# Side-chain replacements in a minibinder against a DUF2147 protein

The target is a DUF2147 domain-containing protein from Alphaproteobacteria, with the sequence: MMKRLQGAILVGLLLSGTASAASIGKWNSGEINGFTRYWTTNNVGDNFVIWCHPERKVNGTLLHIEVDGQTPTPNTRIKLIMDQEILELPVNEQGYIDSGCATCSDSFGYVWHRLRAAHTMAVKFHDNRYAGFSLKGAKEILPGPVCPTDWQKKNPNS

The starting design is a minibinder of 84 residues: QVHRKLTPEEAEQHVLDNVSKQAKHAIGKADSLAEMIAAAAEVFLAGERLYRYPGPDASPERPRKLAGRMRALLIRIIEERLAQ

Modelled complex:
């Protein structure tokens, strides 16, 4: 490592103006085969996708997150950071964060409400893959009422 | 499903993870050393904006150390790119 290179890099880092990396993408929604998909993509092509089916007879309400082109390792936990808070979420056998258990359902609802209110969001997978996502437009795109979870569909009196 | 506040160490690592991800992308597509340095500077500033001091009385030493760690990481990423 050359001292002149390190010195030039250090000086450059001290002289930079303000730039924002948080305005990379916007939140979007669309419908496919009765599902509503709410999603955002960051500047490197990572994806944060919420799949929602409102009908009680159709499962598939879940989070689908891709970092570096791949979902998290099945049967691990990921960390979701929203502003200065952290939440751990279990990943199922298919690589999704589903809503099919009671605690999974509660977590899905919490995440839904926080995504509409927080300013920053990031994920870190068990294998240390990391992605940050913009929450710009999330409140406009995600409806106030949480999409029915798969647990709620199976447990209507709960 | 316990949500909690980040510890100071977690908040710092969160910033370093962001810097690493953004720098590898931006430096990876730069066409010159000057562009690599400019990209690193932008990523450094974004990292500083992401760092929310965890309380009103946070020691000034922690932000200074974090800045040093960010710079060391950015230098390493540029060196890795130049070696390719």
């Amino acid at each position: 490592m050359m001292k002149r290179l390190q010195g030039a890099i250090l000086v450059g880092l001290l002289l930079s103006g303000t730039a924002s990396a948080a305005s990379i993408g916007k939140w979007n929604s669309g419908e496919i085969n009765g599902f509503t998909r709410y999603w955002t993509t960051n500047n490197v092509g990572d994806n944060f996708v919420i799949w929602c089916h409102p009908e009680r007879k159709v499962n598939g309400t879940l989070l689908h997150i891709e970092v570096d082109g791949q979902t998290p390792t099945p049967n691990t936990r990921i960390k979701l950071i929203m502003d200065q808070e952290i939440l751990e979420l279990p990943v199922n056998e298919q690589g999704y964060i589903d809503s099919g258990c009671a605690t999974c359902s509660d977590s899905f609802g919490y995440v839904w409400h926080r995504l509409r209110a927080a300013h920053t969001m990031a994920v870190k997978f068990h294998d240390n893959r990391y992605a940050g996502f913009s929450l710009k437009g999330a409140k406009e795109i995600l409806p106030g009422p949480v999409c029915p979870t798969d647990w709620q569909k199976k447990n209507p009196n709960s | 499903q316990v949500h909690r506040k980040l510890t100071p160490e977690e908040a710092e690592q969160h910033v370093l993870d962001n810097v690493s991800k953004q720098a590898k992308h931006a430096i990876g597509k730069a066409d010159s050393l000057a562009e690599m340095i400019a990209a690193a500077a932008e990523v450094f500033l974004a990292g500083e904006r992401l760092y929310r001091y965890p309380g009103p009385d946070a020691s000034p030493e922690r932000p200074r150390k974090l800045a040093g760690r960010m710079r060391a990481l950015l230098i390493r990423i540029i060196e890795e790119r130049l070696a390719q």

The site lies mainly on the target's strands and adjoining loops. A short strand of the binder and the loop after it pair with the backbone of target Gln84 and Ile86. The binder's first helix lies across target Tyr130, reaching the charged Lys124, Asp46 and Asp68. In the starting model, the second and third helices also meet the target's largely hydrophobic N-terminal segment.

All structures here are computed, and every effect on binding is predicted by scoring those models rather than measured. Each variant is made from, and compared with, the best design so far, called the incumbent. Replacements always refer to the binder.

1. Arg4Val + Phe44Val + Ile78Phe is predicted to bind far worse than the starting design. In the incumbent, Arg4 of the binder's strand shares a backbone hydrogen bond with target Ile86 and rests against it. Phe44 in the second helix meets target Leu13, and Ile78 in the third meets target Ile9. The variant cannot be placed reliably on the target, so its contacts are unknown. Valine could keep the backbone pairing but may lack the reach of arginine's long aliphatic stem, although the loss cannot be assigned to any one replacement.

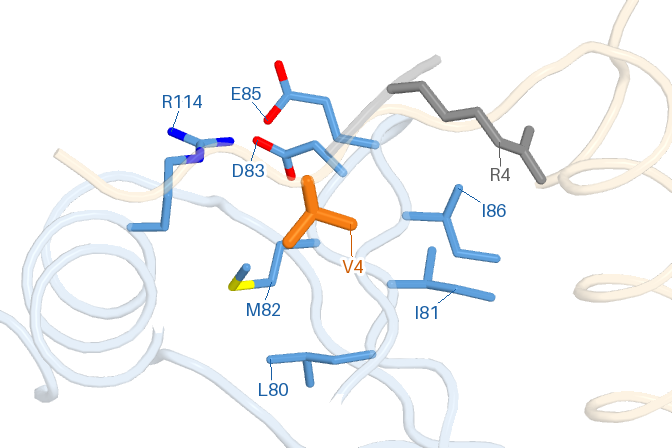
Arg4Val near target Ile81, Glu85 and Ile86, with the variant laid onto the earlier pose; the old side chain is gray, the new one orange and the target's residues blue. Only one of the repeated predictions is pictured each time, with dashes for its possible hydrogen bonds; a bond that most other predictions lack is treated as absent in the text.

2. Gln22Ser leaves predicted affinity about level, and the incumbent stays. Gln22, in the binder's first helix, forms a hydrogen bond with Asn43 in a target loop, whereas the shorter serine finds no lasting partner. The bond therefore seems to contribute little, as is common where water can satisfy the same polar groups.

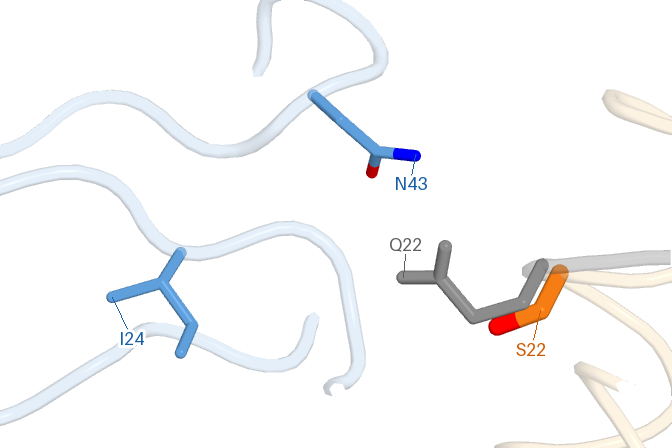
Gln22Ser with target Ile24 and Asn43.

3. With His25Phe + Leu45Ser + Ile75Met, predicted affinity falls. Phenylalanine at position 25 of the first helix lies against target Val44, as histidine does. Ser45 in the second helix, however, gives up leucine's contact with target Gly17, and Met75 in the third loses isoleucine's contacts with target Gln6 and Ile9. Reduced nonpolar packing is a plausible cause, but the binder also shifts on the target, and the effects cannot be separated.

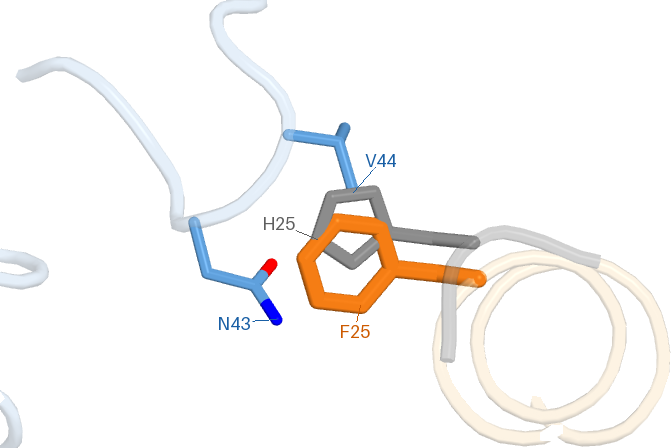
His25Phe beside target Asn43 and Val44.

4. Gln1Tyr + Lys21Ile + Ala41Ile is far inferior by the score, and yields no dependable pose. In the incumbent, the terminal Gln1 touches target Ser107, and Ala41 in the second helix touches target Leu13. Lys21 in the first helix does more: it forms salt bridges with target Asp46 and Asp68, donates a hydrogen bond to the backbone of Tyr130, and lies against Val44 and Tyr130. Isoleucine can supply none of these polar interactions, which makes Lys21Ile a likely contributor, though it is not tested alone.

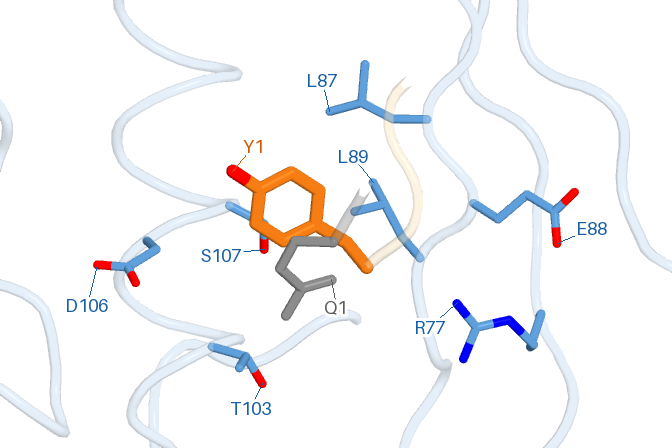
Gln1Tyr near target Thr103, Asp106 and Ser107.

5. His3Ile + Tyr53Lys + Pro54Val is predicted to bind better and becomes the incumbent. In the binder's strand, Ile3 loses histidine's hydrogen bond to target Tyr110 but still packs against Leu87 and Tyr110, a setting suited to a nonpolar, strand-favoring residue. At the end of the second helix, where Tyr53 and Pro54 have no consistent partners, Lys53 now meets target Thr120 and Val54 meets target Asp83. Hydrogen bonds also appear between binder Asn18 and target Tyr130, and between binder Gly55 and target Gln84 through the backbone. Binder Asp17 and Lys21 lose their packing against target Lys124 and Tyr130, respectively, while keeping their polar contacts. The gain may come from the strand, the newly engaged helix end, or both.

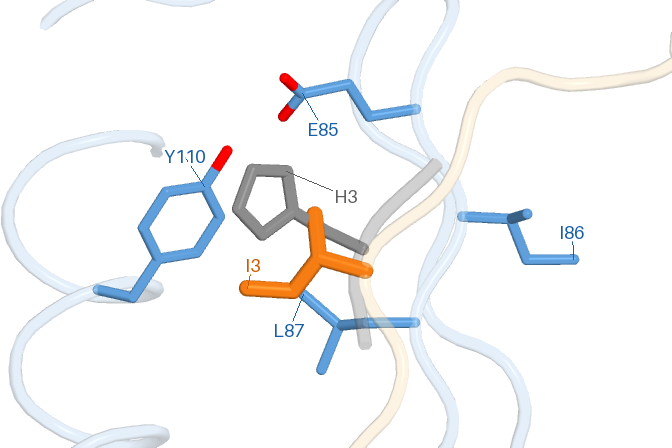
His3Ile with target Glu85, Ile86, Leu87 and Tyr110.

6. Asp17Leu + Arg49Glu + Ile75Pro lowers predicted affinity relative to the new incumbent. Leu17 in the first helix lies against target Lys124 and Tyr130 but cannot reproduce aspartate's salt bridge to that lysine. Glu49 in the second helix loses arginine's contact with target Ser20, and Pro75 loses the contacts with target Gln6 and Ile9. Both the missing charge pair and proline's tendency to disrupt a helix are credible explanations.

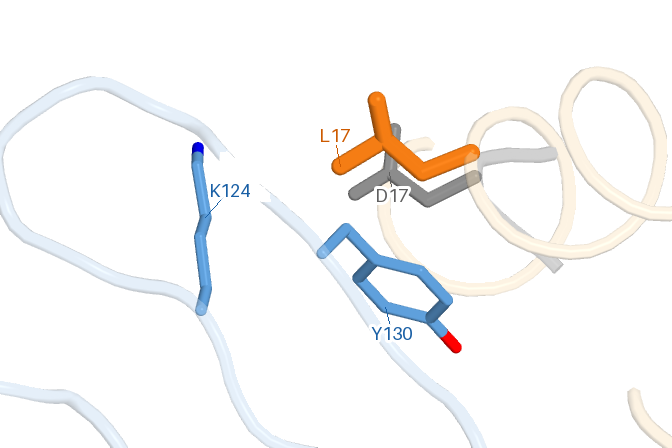
Asp17Leu with target Lys124 and Tyr130.

7. Gly55Leu is about equivalent by the score and is not retained. Position 55, in the loop after the second helix, loses its backbone hydrogen bond to target Gln84, and leucine makes no stable contact of its own. Binder Lys53 takes up a backbone hydrogen bond to Gln84 instead, and binder Pro56 settles against the same residue, so the neighbors appear to compensate.

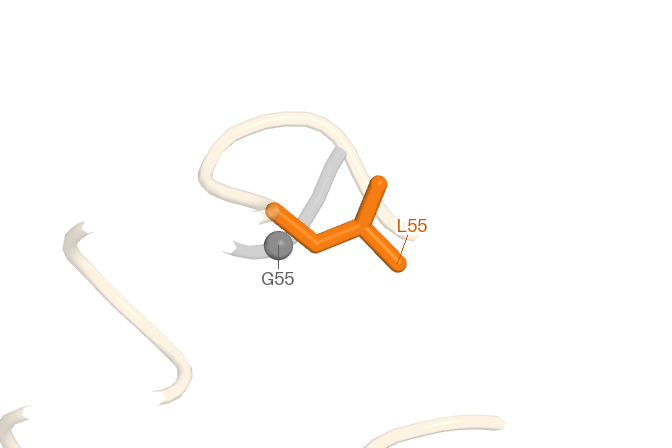
Gly55Leu, with no target residue near enough to be drawn.

8. Asn18Phe is predicted to bind about as well as the incumbent, which remains in place. Asn18 in the binder's first helix both touches target Tyr130 and forms a hydrogen bond with it, while phenylalanine keeps only the packing. Either the bond is worth little or the aromatic surface makes up for it.

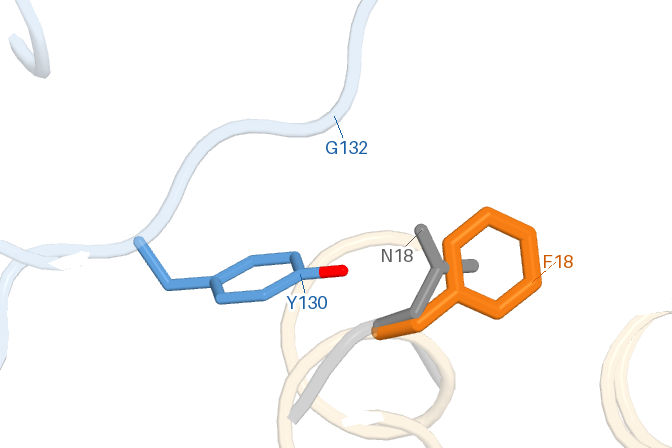
Asn18Phe beside target Tyr130 and Gly132.

9. Val54Ser brings no appreciable change in predicted affinity, and valine is kept. Valine rests against target Asp83, whereas serine forms a hydrogen bond to that residue's backbone, and binder Lys53 gains a contact with target His119. This helix end can apparently meet the target loop with either a small nonpolar or a small polar side chain.

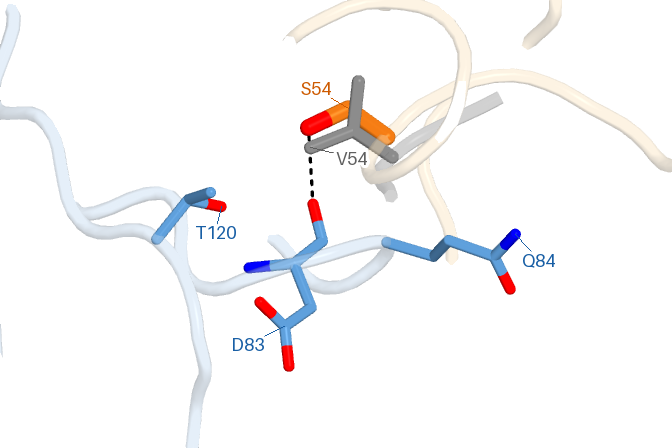
Val54Ser near target Asp83, Gln84 and Thr120.

10. With Asp17Phe, predicted affinity falls steeply. The ring lies against target Lys124 and Tyr130, and binder Ile3 gains a contact with target Glu85, but the salt bridge to Lys124 is gone. Unlike variant 6, this one isolates position 17. Since leucine and phenylalanine both pack here and both occur in inferior variants, the likeliest reading is that nonpolar contact cannot substitute for a negative charge opposite the lysine.

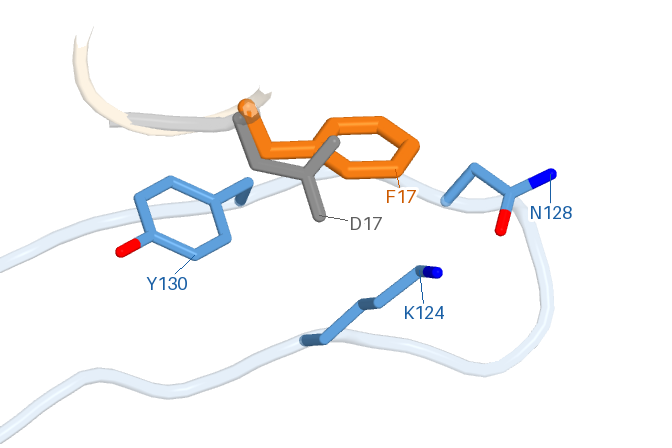
Asp17Phe with target Lys124, Asn128 and Tyr130.

11. Leu6His is predicted to bind much worse. Leu6, in the loop after the binder's strand, nestles among target Ile81, Gln84 and Ile86 while pairing its backbone with that of Gln84. No trustworthy placement emerges for the variant. A flat, polar imidazole probably fits poorly against the isoleucines, and may unsettle the adjacent backbone pairing as well.

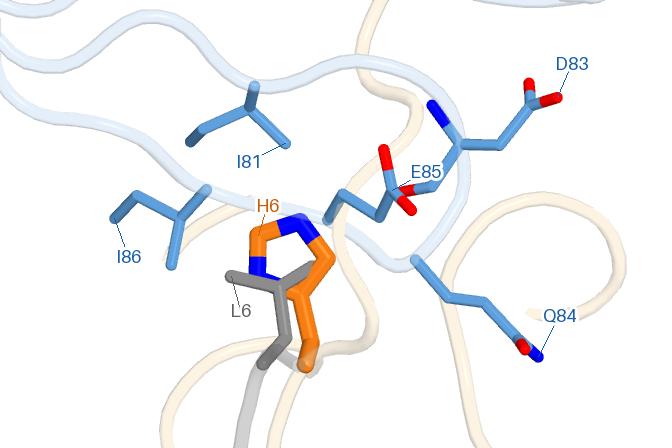
Leu6His among target Ile81, Gln84 and Ile86, with the variant laid onto the earlier pose.

12. His14Tyr + Asn18Trp + Ala41Tyr is far inferior by the score. In the incumbent, His14 of the first helix contacts target Ile81 and Tyr130, and both His14 and Asn18 form hydrogen bonds with that tyrosine. Ala41 only grazes target Leu13 and Ser16. Every replacement adds bulk, so crowding is possible, but the variant's pose is too uncertain to show it. The tolerance of Asn18Phe suggests that losing asparagine's hydrogen bond is not explanation enough.

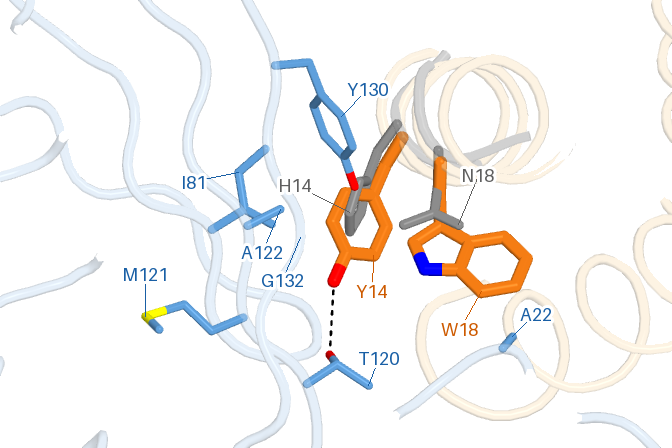
His14Tyr + Asn18Trp near target Ile81, Ala122 and Tyr130.

13. With Glu79Arg, predicted affinity rises, and the variant becomes the incumbent. Glu79 in the binder's third helix touches target Met2 and forms a hydrogen bond with target Gln6, whereas arginine has no persistent contact with the target. The contacts therefore do not explain the gain. An effect on the binder's own helix or overall charge is conceivable but unproven.

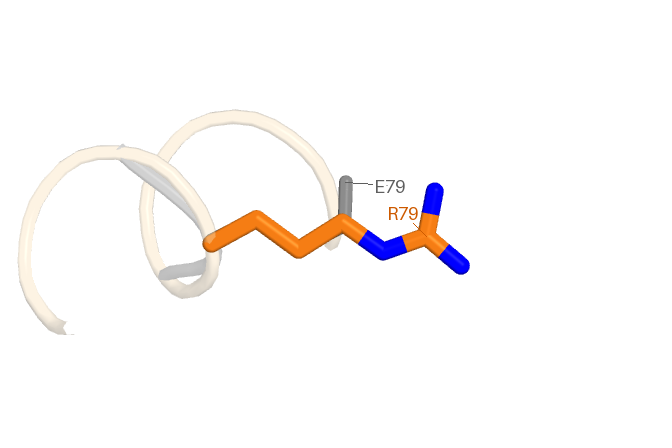
Glu79Arg, with the old binder laid onto the new pose and no target residue near enough to be drawn.

14. Ala38Val + Leu50Gly + Val54Phe is predicted to bind far worse. All three positions lie in the second helix, and position 38 has no regular target partner before or after. Leu50 packs against target Thr120, whereas glycine merely brushes target Leu15. Phe54 meets target Gln84 and Thr120 in place of Asp83. The binder shifts, and the hydrogen bonds gained by its Asn18 and Gly55 in variant 5 disappear, while the packing lost there by Asp17 and Lys21 returns. Glycine may weaken the helix and phenylalanine may displace its end, but neither effect is isolated.

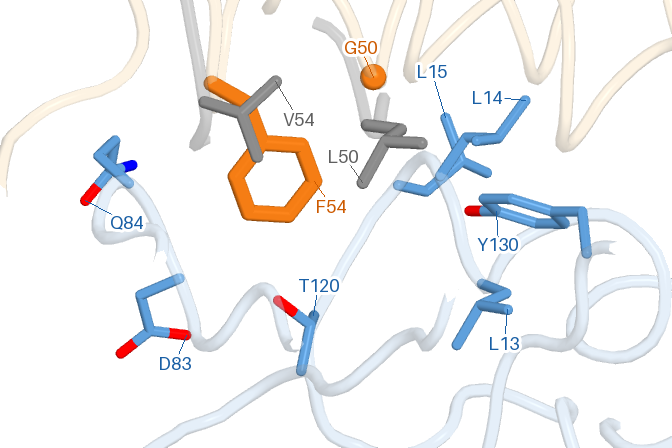
Leu50Gly + Val54Phe with target Leu15, Asp83, Gln84 and Thr120.

15. Lys5Gln leaves predicted affinity essentially unchanged and is not adopted. Although it sits in the binder's strand, Lys5 only skims target Gln84 and Ile86, and glutamine makes similarly faint contact with these and Glu85. This side chain seems peripheral to the interface.

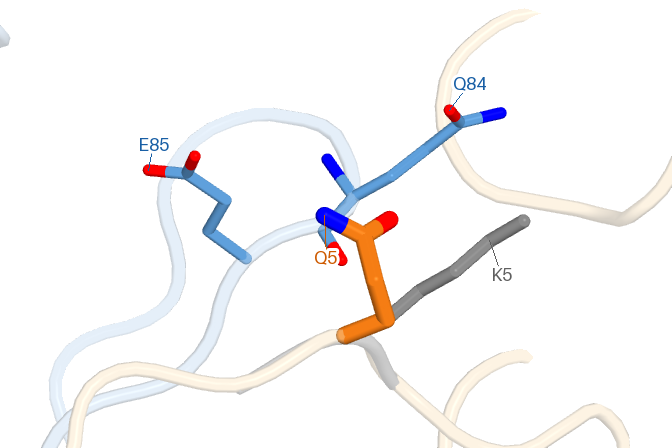
Lys5Gln beside target Gln84 and Glu85.

The best design overall carries His3Ile + Tyr53Lys + Pro54Val + Glu79Arg. Its interface is modelled with confidence, and it is predicted to bind far better than the starting design. Its sequence is: QVIRKLTPEEAEQHVLDNVSKQAKHAIGKADSLAEMIAAAAEVFLAGERLYRKVGPDASPERPRKLAGRMRALLIRIIRERLAQ

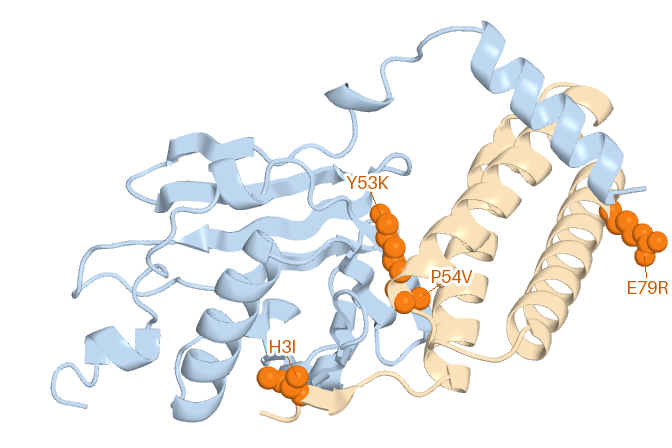
The whole final complex, with the target pale blue, the binder pale orange and the side chains that differ from the start as orange spheres.

Against this target, the predictions favor a binder that combines backbone pairing with matched charges. Binder positions 4 and 6 pair with target Ile86 and Gln84, supported by an aliphatic leucine at 6 and an isoleucine at 3 that faces target Leu87 and Tyr110. On the first helix, they favor an acidic residue at 17 opposite target Lys124. Leu6 and Asp17 have the clearest support, from single replacements. The case for Lys21 against target Asp46 and Asp68, and for His14 against target Ile81 and Tyr130, rests on contacts and combined replacements, as does that for Ile3.

At the end of the second helix, the favored arrangement has binder Leu50 and Lys53 against target Thr120, with valine or serine at 54 beside target Asp83. Arginine is preferred to glutamate at binder position 79 for reasons that remain unclear, and positions 5, 18, 22 and 55 each tolerate the single replacement tried. Contacts with the target's N-terminal segment are absent from the final interface and seem a doubtful basis for design. The predictions argue against histidine at position 6, against trading the first helix's salt bridges for hydrophobic contact and, more tentatively, against glycine at 50 or a bulky ring at 54.